Mutating a minibinder against the FKBP-type domain of Shutdown

The starting design is a helical minibinder of 91 residues, set against a surface made mostly of loops. Its target is the FKBP-type domain of Shutdown, an inactive peptidyl-prolyl cis-trans isomerase from Drosophila melanogaster. All structures here are computed, and every verdict on binding is a prediction drawn from them, not a measurement.

Target sequence: KARVSVRYSGYWEGETAPFDSSLLRGSKFVFETGQGTVVEGLEVAVRSMRPYEQAEFIISYKLLFGELGCPPRIKPKADALFKVEVIDYS

Starting design: QSRARLRQLKYILNTAASWMAAGDYDDIDEIADALFARLDSIDDDDPERRAIARRIRRLLERALRAYRAGRRRRVRRLARRIKALARRLIQ

Structure prediction before any mutation:
Amino acid sequence: KARVSVRYSGYWEGETAPFDSSLLRGSKFVFETGQGTVVEGLEVAVRSMRPYEQAEFIISYKLLFGELGCPPRIKPKADALFKVEVIDYS
Amino acid sequence: QSRARLRQLKYILNTAASWMAAGDYDDIDEIADALFARLDSIDDDDPERRAIARRIRRLLERALRAYRAGRRRRVRRLARRIKALARRLIQ
């Protein structure tokens, strides 16, 4: 278990404005790994990263919002691009 | 079943609550219908989890009414409560 601080933005294919961003939740987003508190795809991505690393991930819908999504904003089987920065963890 | 679907639902609820708090939801009625369907479809043997889902549904209904009434501070308060309860869906 680790406490992780990240900045992230999620984008649907072909869109330049994010559908979700840590900016909407304040300046950064903090969570504890292994607790199921964030969507599986983001947790997997963060676990592959080092502190201060920045990376981009194409994340499968199976690890995001699933087959059903949440229309109209989240269509079924929607993959997404996530841009992620790990700020710190302890 | 169900752990992955619950994590997906929690993330959807957190995201929707953020949209509500930002006032960014012209399509809120359609979003709410989808959320209600997901909450109502929780097929879980845990009666405590089902009770939490019903509470979230009621808070979402209140948030929609507050939104339609133009009560922005109330929408933000209800969104925070929804986020807090959503954490408990996963335990």

On helix 1 of the binder, Q8 lies against target F65 and G66, Y11 against V39 and F65, I12 against F65, C70 and I74, and T15 against D20. Binder W19 reaches target F19, R73 and I74. In the following loop, binder D24 and D27 form salt bridges with target R73, and helix 2 runs along the target from G69 to R73. Each mutant is made from the running best, initially this design, and compared with it.

The first mutation, I31V, shortens a helix 2 isoleucine that rests on target R73. It is predicted to be tolerated, but brings no gain and is not kept. The valine only grazes target C70 through R73. Elsewhere, binder Q8 and Y11 gain contacts with target K62 and L64, respectively, while T15 leaves target D20, so small gains and losses may cancel.

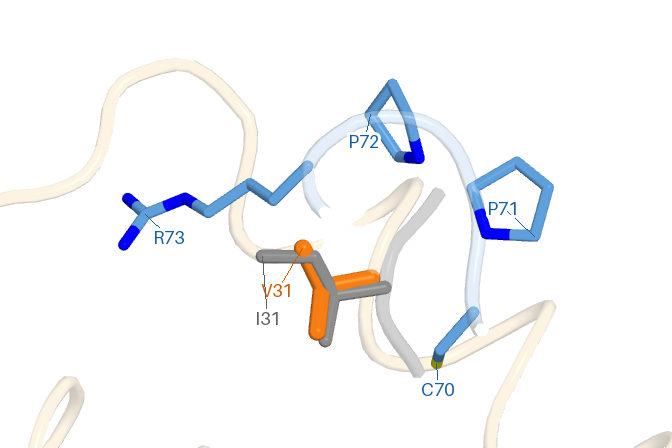
I31V beside target C70, P71, P72 and R73, with the old side chain in gray, the new one in orange and target residues in blue. Each close-up shows one of several predicted models, with close polar atoms joined by dashes; only those that persist from model to model count as bonds in the text.

E30D shortens a helix 2 glutamate that touches target P72. The modelled interface is about as good as before, and E30 stays. Aspartate has the same charge and still reaches P72, which suggests that the extra methylene matters little.

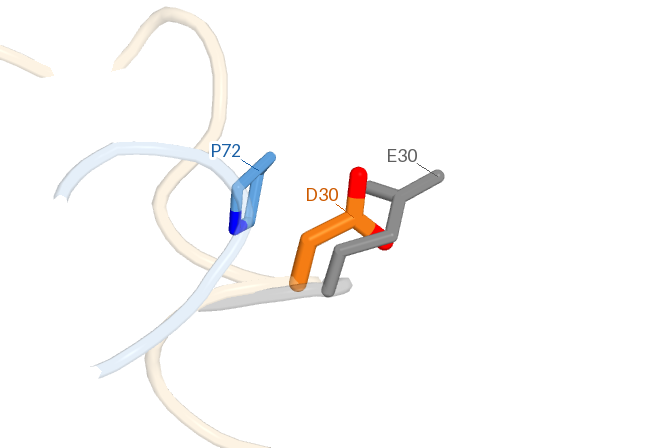
E30D beside target P72.

W19F replaces the helix 1 tryptophan that lies against target R73 and I74 and hydrogen-bonds to the backbone of target F19. The mutant is a poorer predicted binder and is discarded. It cannot be placed reliably on the target, so its contacts are unknown. Phenylalanine is smaller and lacks the indole NH, and either difference could matter.

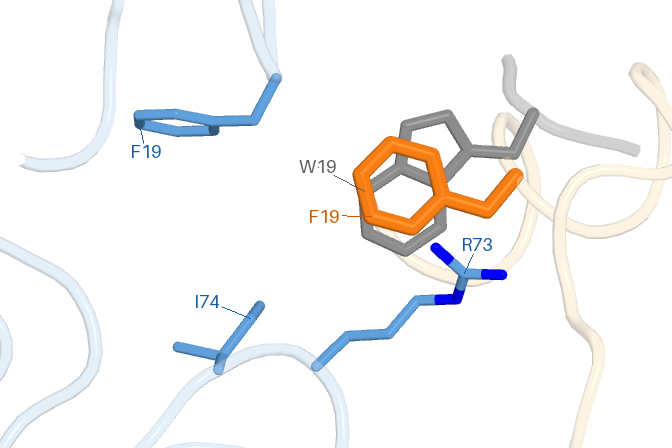
W19F with target F19, R73 and I74.

W19R exchanges the same tryptophan, with its packing and backbone hydrogen bond, for a flexible, positively charged residue. The mutation is predicted to be damaging, and W19 stays. Again there is no trustworthy pose. Since neither an aromatic ring nor a hydrogen-bond donor suffices, the site may favor the way tryptophan combines them.

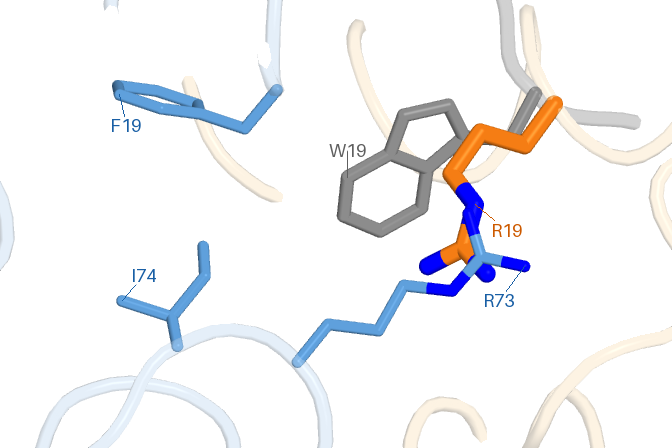
W19R laid onto the earlier design's pose, with target F19, R73 and I74.

I31M puts a longer, unbranched side chain in place of the isoleucine that rests on target R73. The modelled interface improves, and this mutant becomes the running best. Methionine makes only glancing contact with target C70, P71 and P72, and binder T15 loses its contact with target D20. A flexible side chain may suit this loop, but the contacts do not explain the gain.

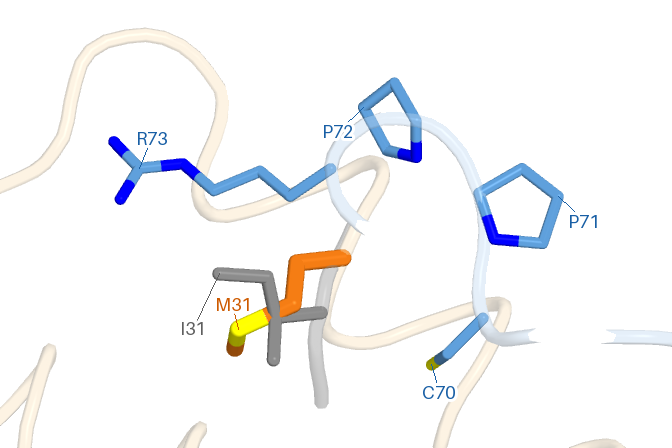
I31M with target C70, P71, P72 and R73.

Y11D puts a small acid in place of the helix 1 tyrosine that lies on target V39 and F65. The mutant is a far better predicted binder, and Y11D is carried forward with I31M. Aspartate keeps both contacts and adds a hydrogen bond to the backbone of target E40. Binder K10 and R87, the latter on helix 4, now pack against target G36, and binder T15 meets target F65. A carboxylate is a good acceptor for a backbone NH, and removing the bulky ring plausibly lets the binder settle closer.

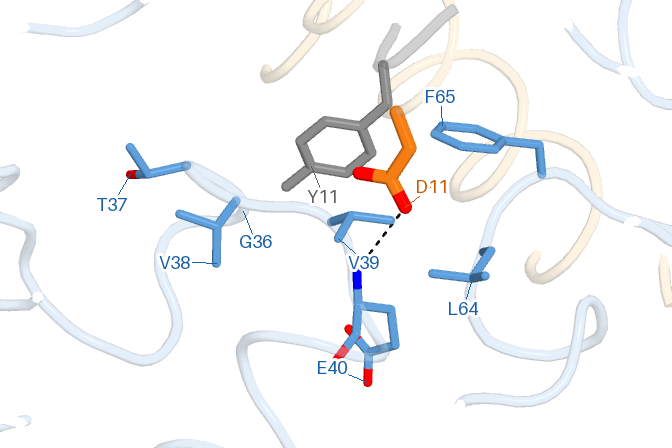
Y11D with target G36 through E40, L64 and F65.

K10Y alters the neighboring lysine, which touches target G36 and hydrogen-bonds to its backbone. The modelled interface deteriorates, so K10 is retained. Tyrosine preserves both interactions, and binder R7 and Q8 gain hydrogen bonds to the target backbone. However, binder R87 leaves G36, and binder D11 now lies near the like charge of target E40. These indirect changes may account for the cost.

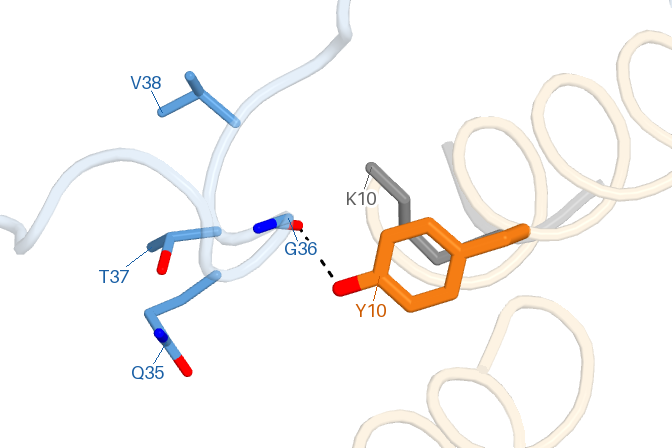
K10Y with target Q35, G36, T37 and V38.

I12A trims the helix 1 isoleucine that sits among target F65, C70 and I74. This is predicted to be severely damaging and is not adopted. Alanine keeps only C70, and binder D27 loses its salt bridge with target R73. New contacts from binder Q8 and R38 apparently cannot replace the burial of a large hydrophobic side chain in this nonpolar patch.

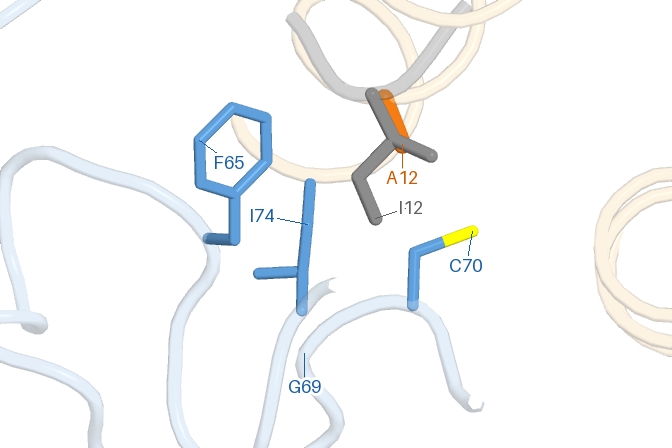
I12A with target F65, G69, C70 and I74.

S18V changes a helix 1 serine that just brushes target R25. The result is a poorer predicted binder, and the serine stays. Valine packs against target L24, while binder R7 gains a salt bridge with target E40, so the contacts leave the decline unexplained. One possibility is that a beta-branched residue fits awkwardly at this point in the helix.

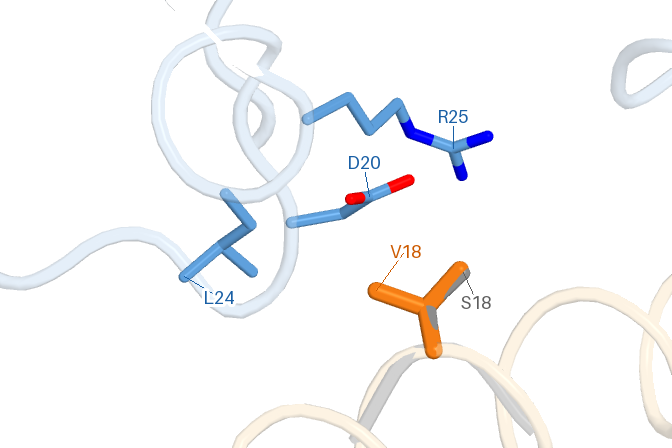
S18V with target D20, L24 and R25.

D11Q substitutes a longer, neutral amide for the aspartate that touches target V39 and F65 and bonds to the E40 backbone. The modelled interface deteriorates sharply, and D11 is kept. Glutamine retains these interactions and even adds a hydrogen bond to the backbone of target L64, but binder K10 and R87 no longer pack against target G36. The bond to E40 therefore seems insufficient alone, and the advantage of aspartate probably depends on its shortness, its charge or both.

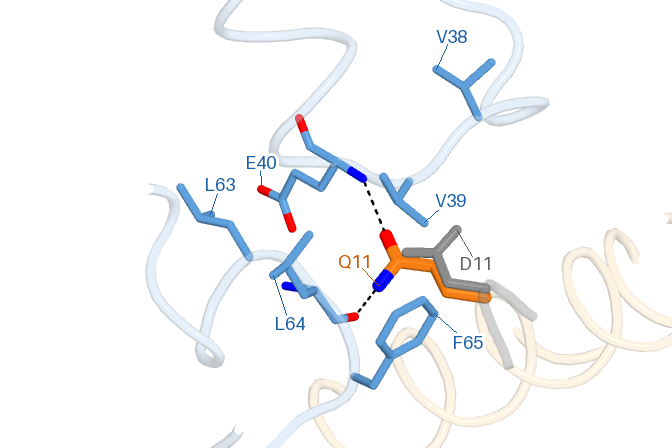
D11Q with target V38, V39, E40, L63, L64 and F65.

D11F offers a nonpolar ring to the same site, where aspartate meets target V39, E40 and F65. This mutant is a far poorer predicted binder and is set aside. Phenylalanine lies against target V38, V39 and F65, but the E40 hydrogen bond is gone, as is the packing by binder K10, T15 and R87 that arrived with Y11D. Tyrosine, glutamine and phenylalanine together suggest that a larger residue here keeps other binder side chains from seating.

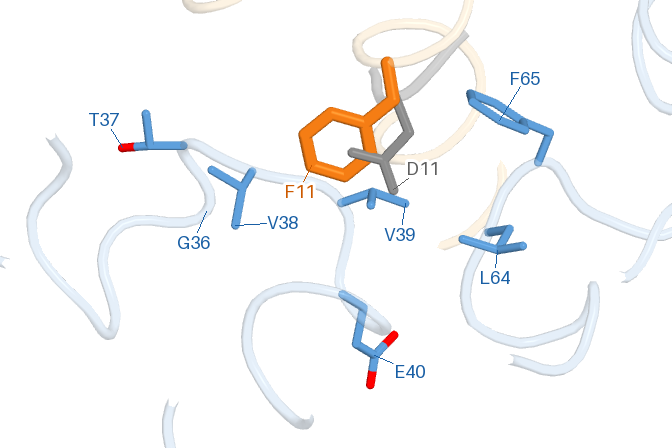
D11F with target G36 through E40, L64 and F65.

Y25I replaces a tyrosine in the binder loop that has only marginal contact with target R73. The mutation is predicted to be tolerated, leaving the running best unchanged. Isoleucine is just as peripheral, so neither side chain appears to contribute much.

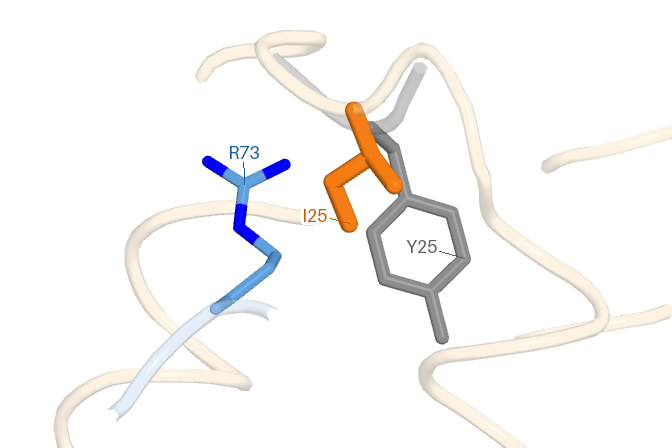
Y25I beside target R73.

R38E reverses the charge of a helix 2 arginine that hydrogen-bonds to the backbone of target G69. The modelled interface holds steady, and the mutation is not taken up. Glutamate gives up that bond and rests on target L68, while binder K10 loses its packing with target G36 and binder D27 its salt bridge with target R73. The G69 bond appears dispensable, or else the new contact compensates.

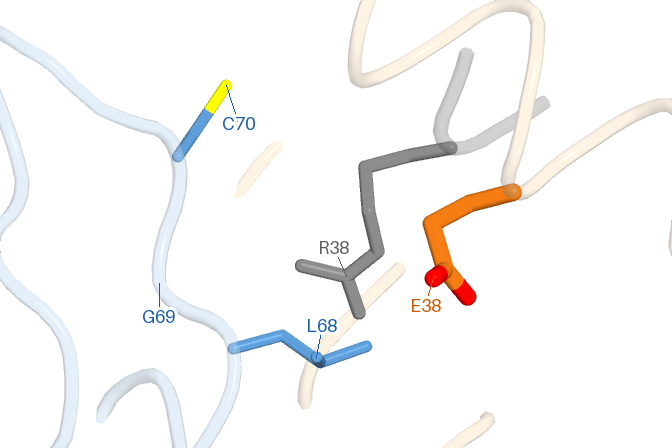
R38E with target L68, G69 and C70.

D24T removes a loop aspartate that holds target R73 through both a salt bridge and a backbone hydrogen bond. The change is predicted to be damaging, so D24 remains. Threonine scarcely reaches R73, although binder Y25 now packs against it. The likely cause is that a neutral hydroxyl is a poor substitute for a carboxylate beside the charged guanidinium group.

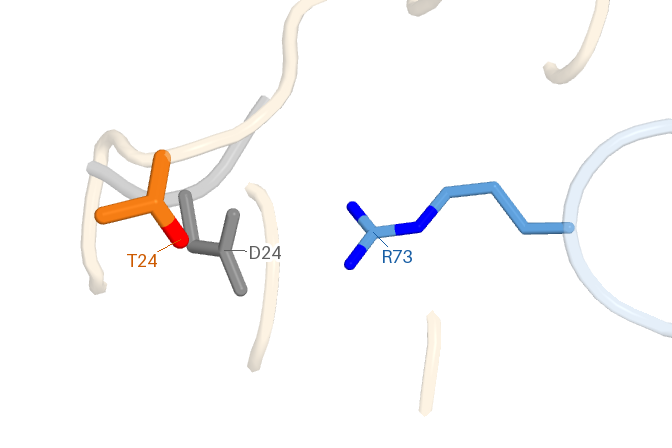
D24T beside target R73.

K10L puts an aliphatic side chain in place of the lysine that packs against and hydrogen-bonds to target G36. The mutant is a comparable predicted binder and is not carried forward. Leucine keeps the packing without the bond, and binder D27 loses its salt bridge. Meanwhile binder R7 bonds to the target V38 backbone and pairs with target E43, and binder Q8 bonds to the target K62 backbone, perhaps offsetting the losses. Position 10 thus seems not to need a positive charge, and the cost of tyrosine may lie in its bulk.

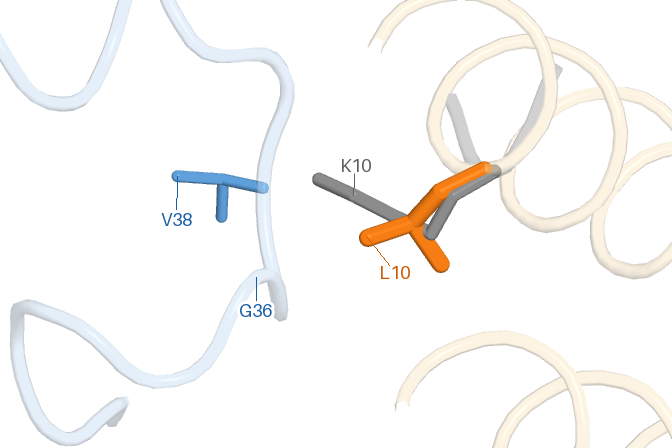
K10L with target G36 and V38.

I12G removes altogether the side chain that lies among target F65, C70 and I74. The modelled interface deteriorates greatly, and I12 stays. Glycine makes only faint contact with F65 and C70, and binder W19 loses its hydrogen bond to target F19. As with alanine, lost hydrophobic packing is the probable cause, and glycine may also loosen the helix.

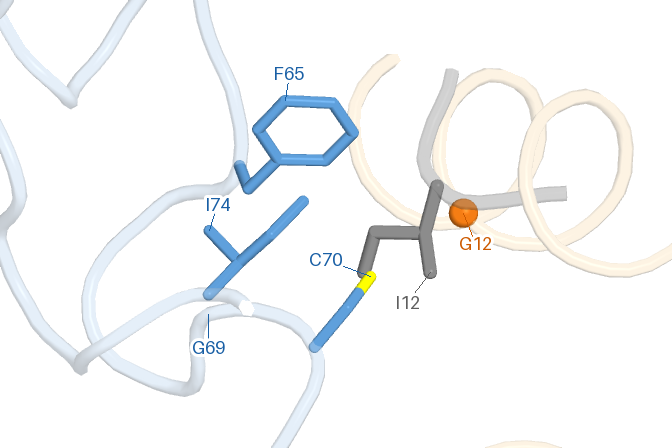
I12G with target F65, G69, C70 and I74.

I12P introduces proline at the same contact with target F65, C70 and I74. It yields a much poorer predicted binder, which is dropped. No dependable placement on the target emerges. Proline lacks both the reach of isoleucine and the backbone NH that a helix uses, so it may compromise the packing and helix 1 together.

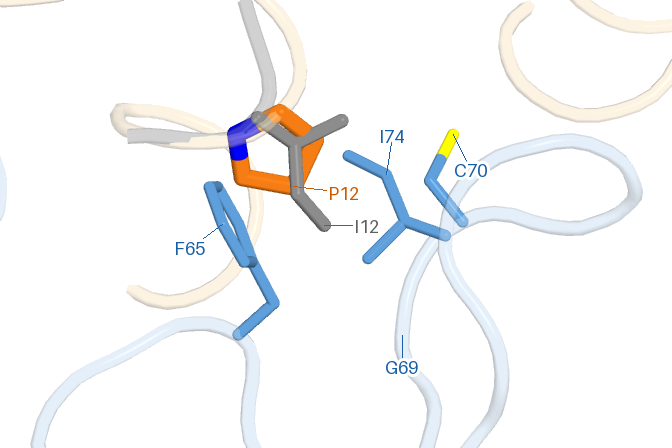
I12P with target F65, G69, C70 and I74.

A34F enlarges a helix 2 alanine that, in the running best, only skims target C70 and P71. The mutation is predicted to be advantageous and joins I31M and Y11D. The ring spreads across target L68, G69, C70 and P71. Binder Q8 gains a hydrogen bond to the target K62 backbone and binder D26 packs against target R73, while the D27 salt bridge and the R38 bond to target G69 are lost. Covering loop surface beyond the reach of alanine probably outweighs these losses.

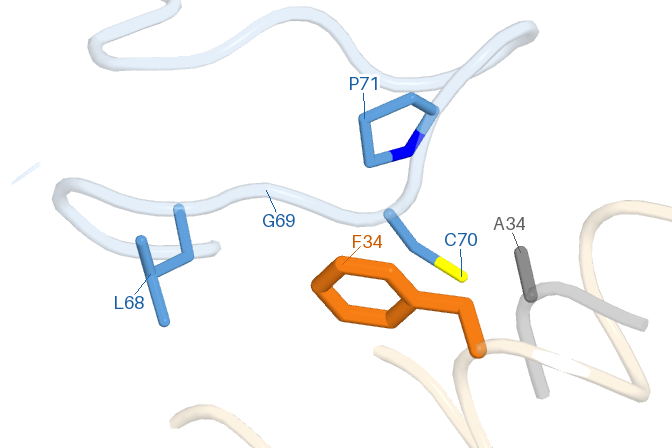
A34F with target L68, G69, C70 and P71.

I12A is now made with F34 present, again shortening the residue that contacts target F65, C70 and I74. The modelled interface deteriorates, and isoleucine is retained. Alanine touches only C70, binder W19 loses its bond to target F19, and binder D26 loses its hold on target R73. The added ring on helix 2 does not seem able to stand in for this packing on helix 1.

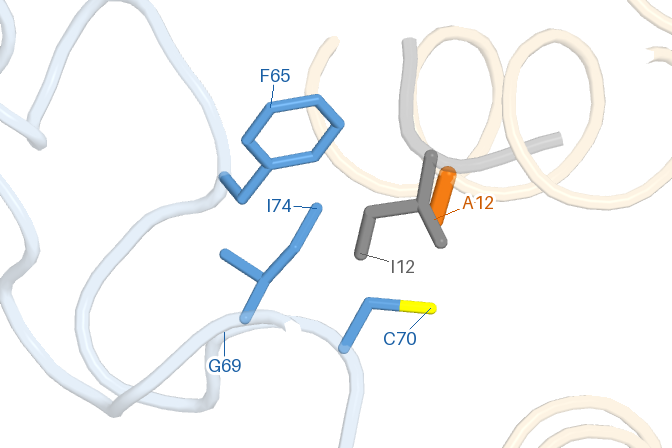
I12A in the design carrying F34, with target F65, G69, C70 and I74.

The best design overall is Y11D/I31M/A34F. It is a far better predicted binder than the starting design, and its interface is modelled with confidence. In this complex, binder M31 packs against target C70, R73 and I74.

Final design: QSRARLRQLKDILNTAASWMAAGDYDDIDEMADFLFARLDSIDDDDPERRAIARRIRRLLERALRAYRAGRRRRVRRLARRIKALARRLIQ

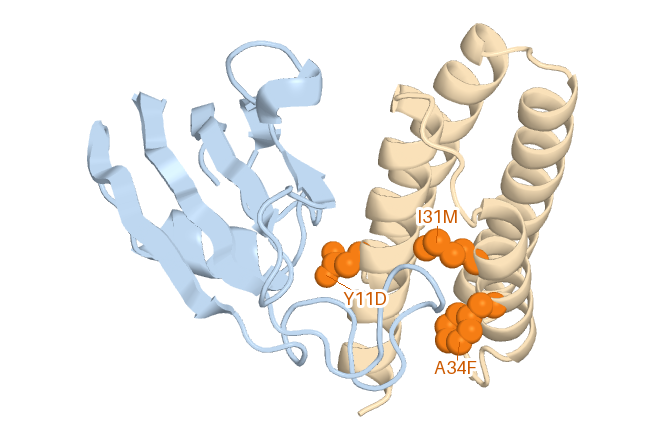
The whole final complex, with the target in pale blue, the binder in pale orange and the side chains of Y11D/I31M/A34F as orange spheres.

Against this target, the predictions favor a binder that covers the nonpolar patch at F65, C70 and I74 and meets the nearby backbone with well-placed polar groups. On helix 1, that means a substantial hydrophobic residue such as isoleucine at 12, tryptophan at 19, and a short, acidic aspartate at 11 facing the target E40 backbone. In the loop they favor aspartate at 24 to pair with target R73, and on helix 2, methionine at 31 and a broad aromatic ring at 34 over target L68 through P71.

Binder positions 25, 30 and 38 tolerate the substitutions tried, and position 10 accepts leucine. The predictions disfavor small residues or proline at 12, larger neutral residues at 11, phenylalanine or arginine at 19, threonine at 24, tyrosine at 10 and valine at 18. Extra contacts at the edge of the site are not expected to make up for a poorer fit at its center.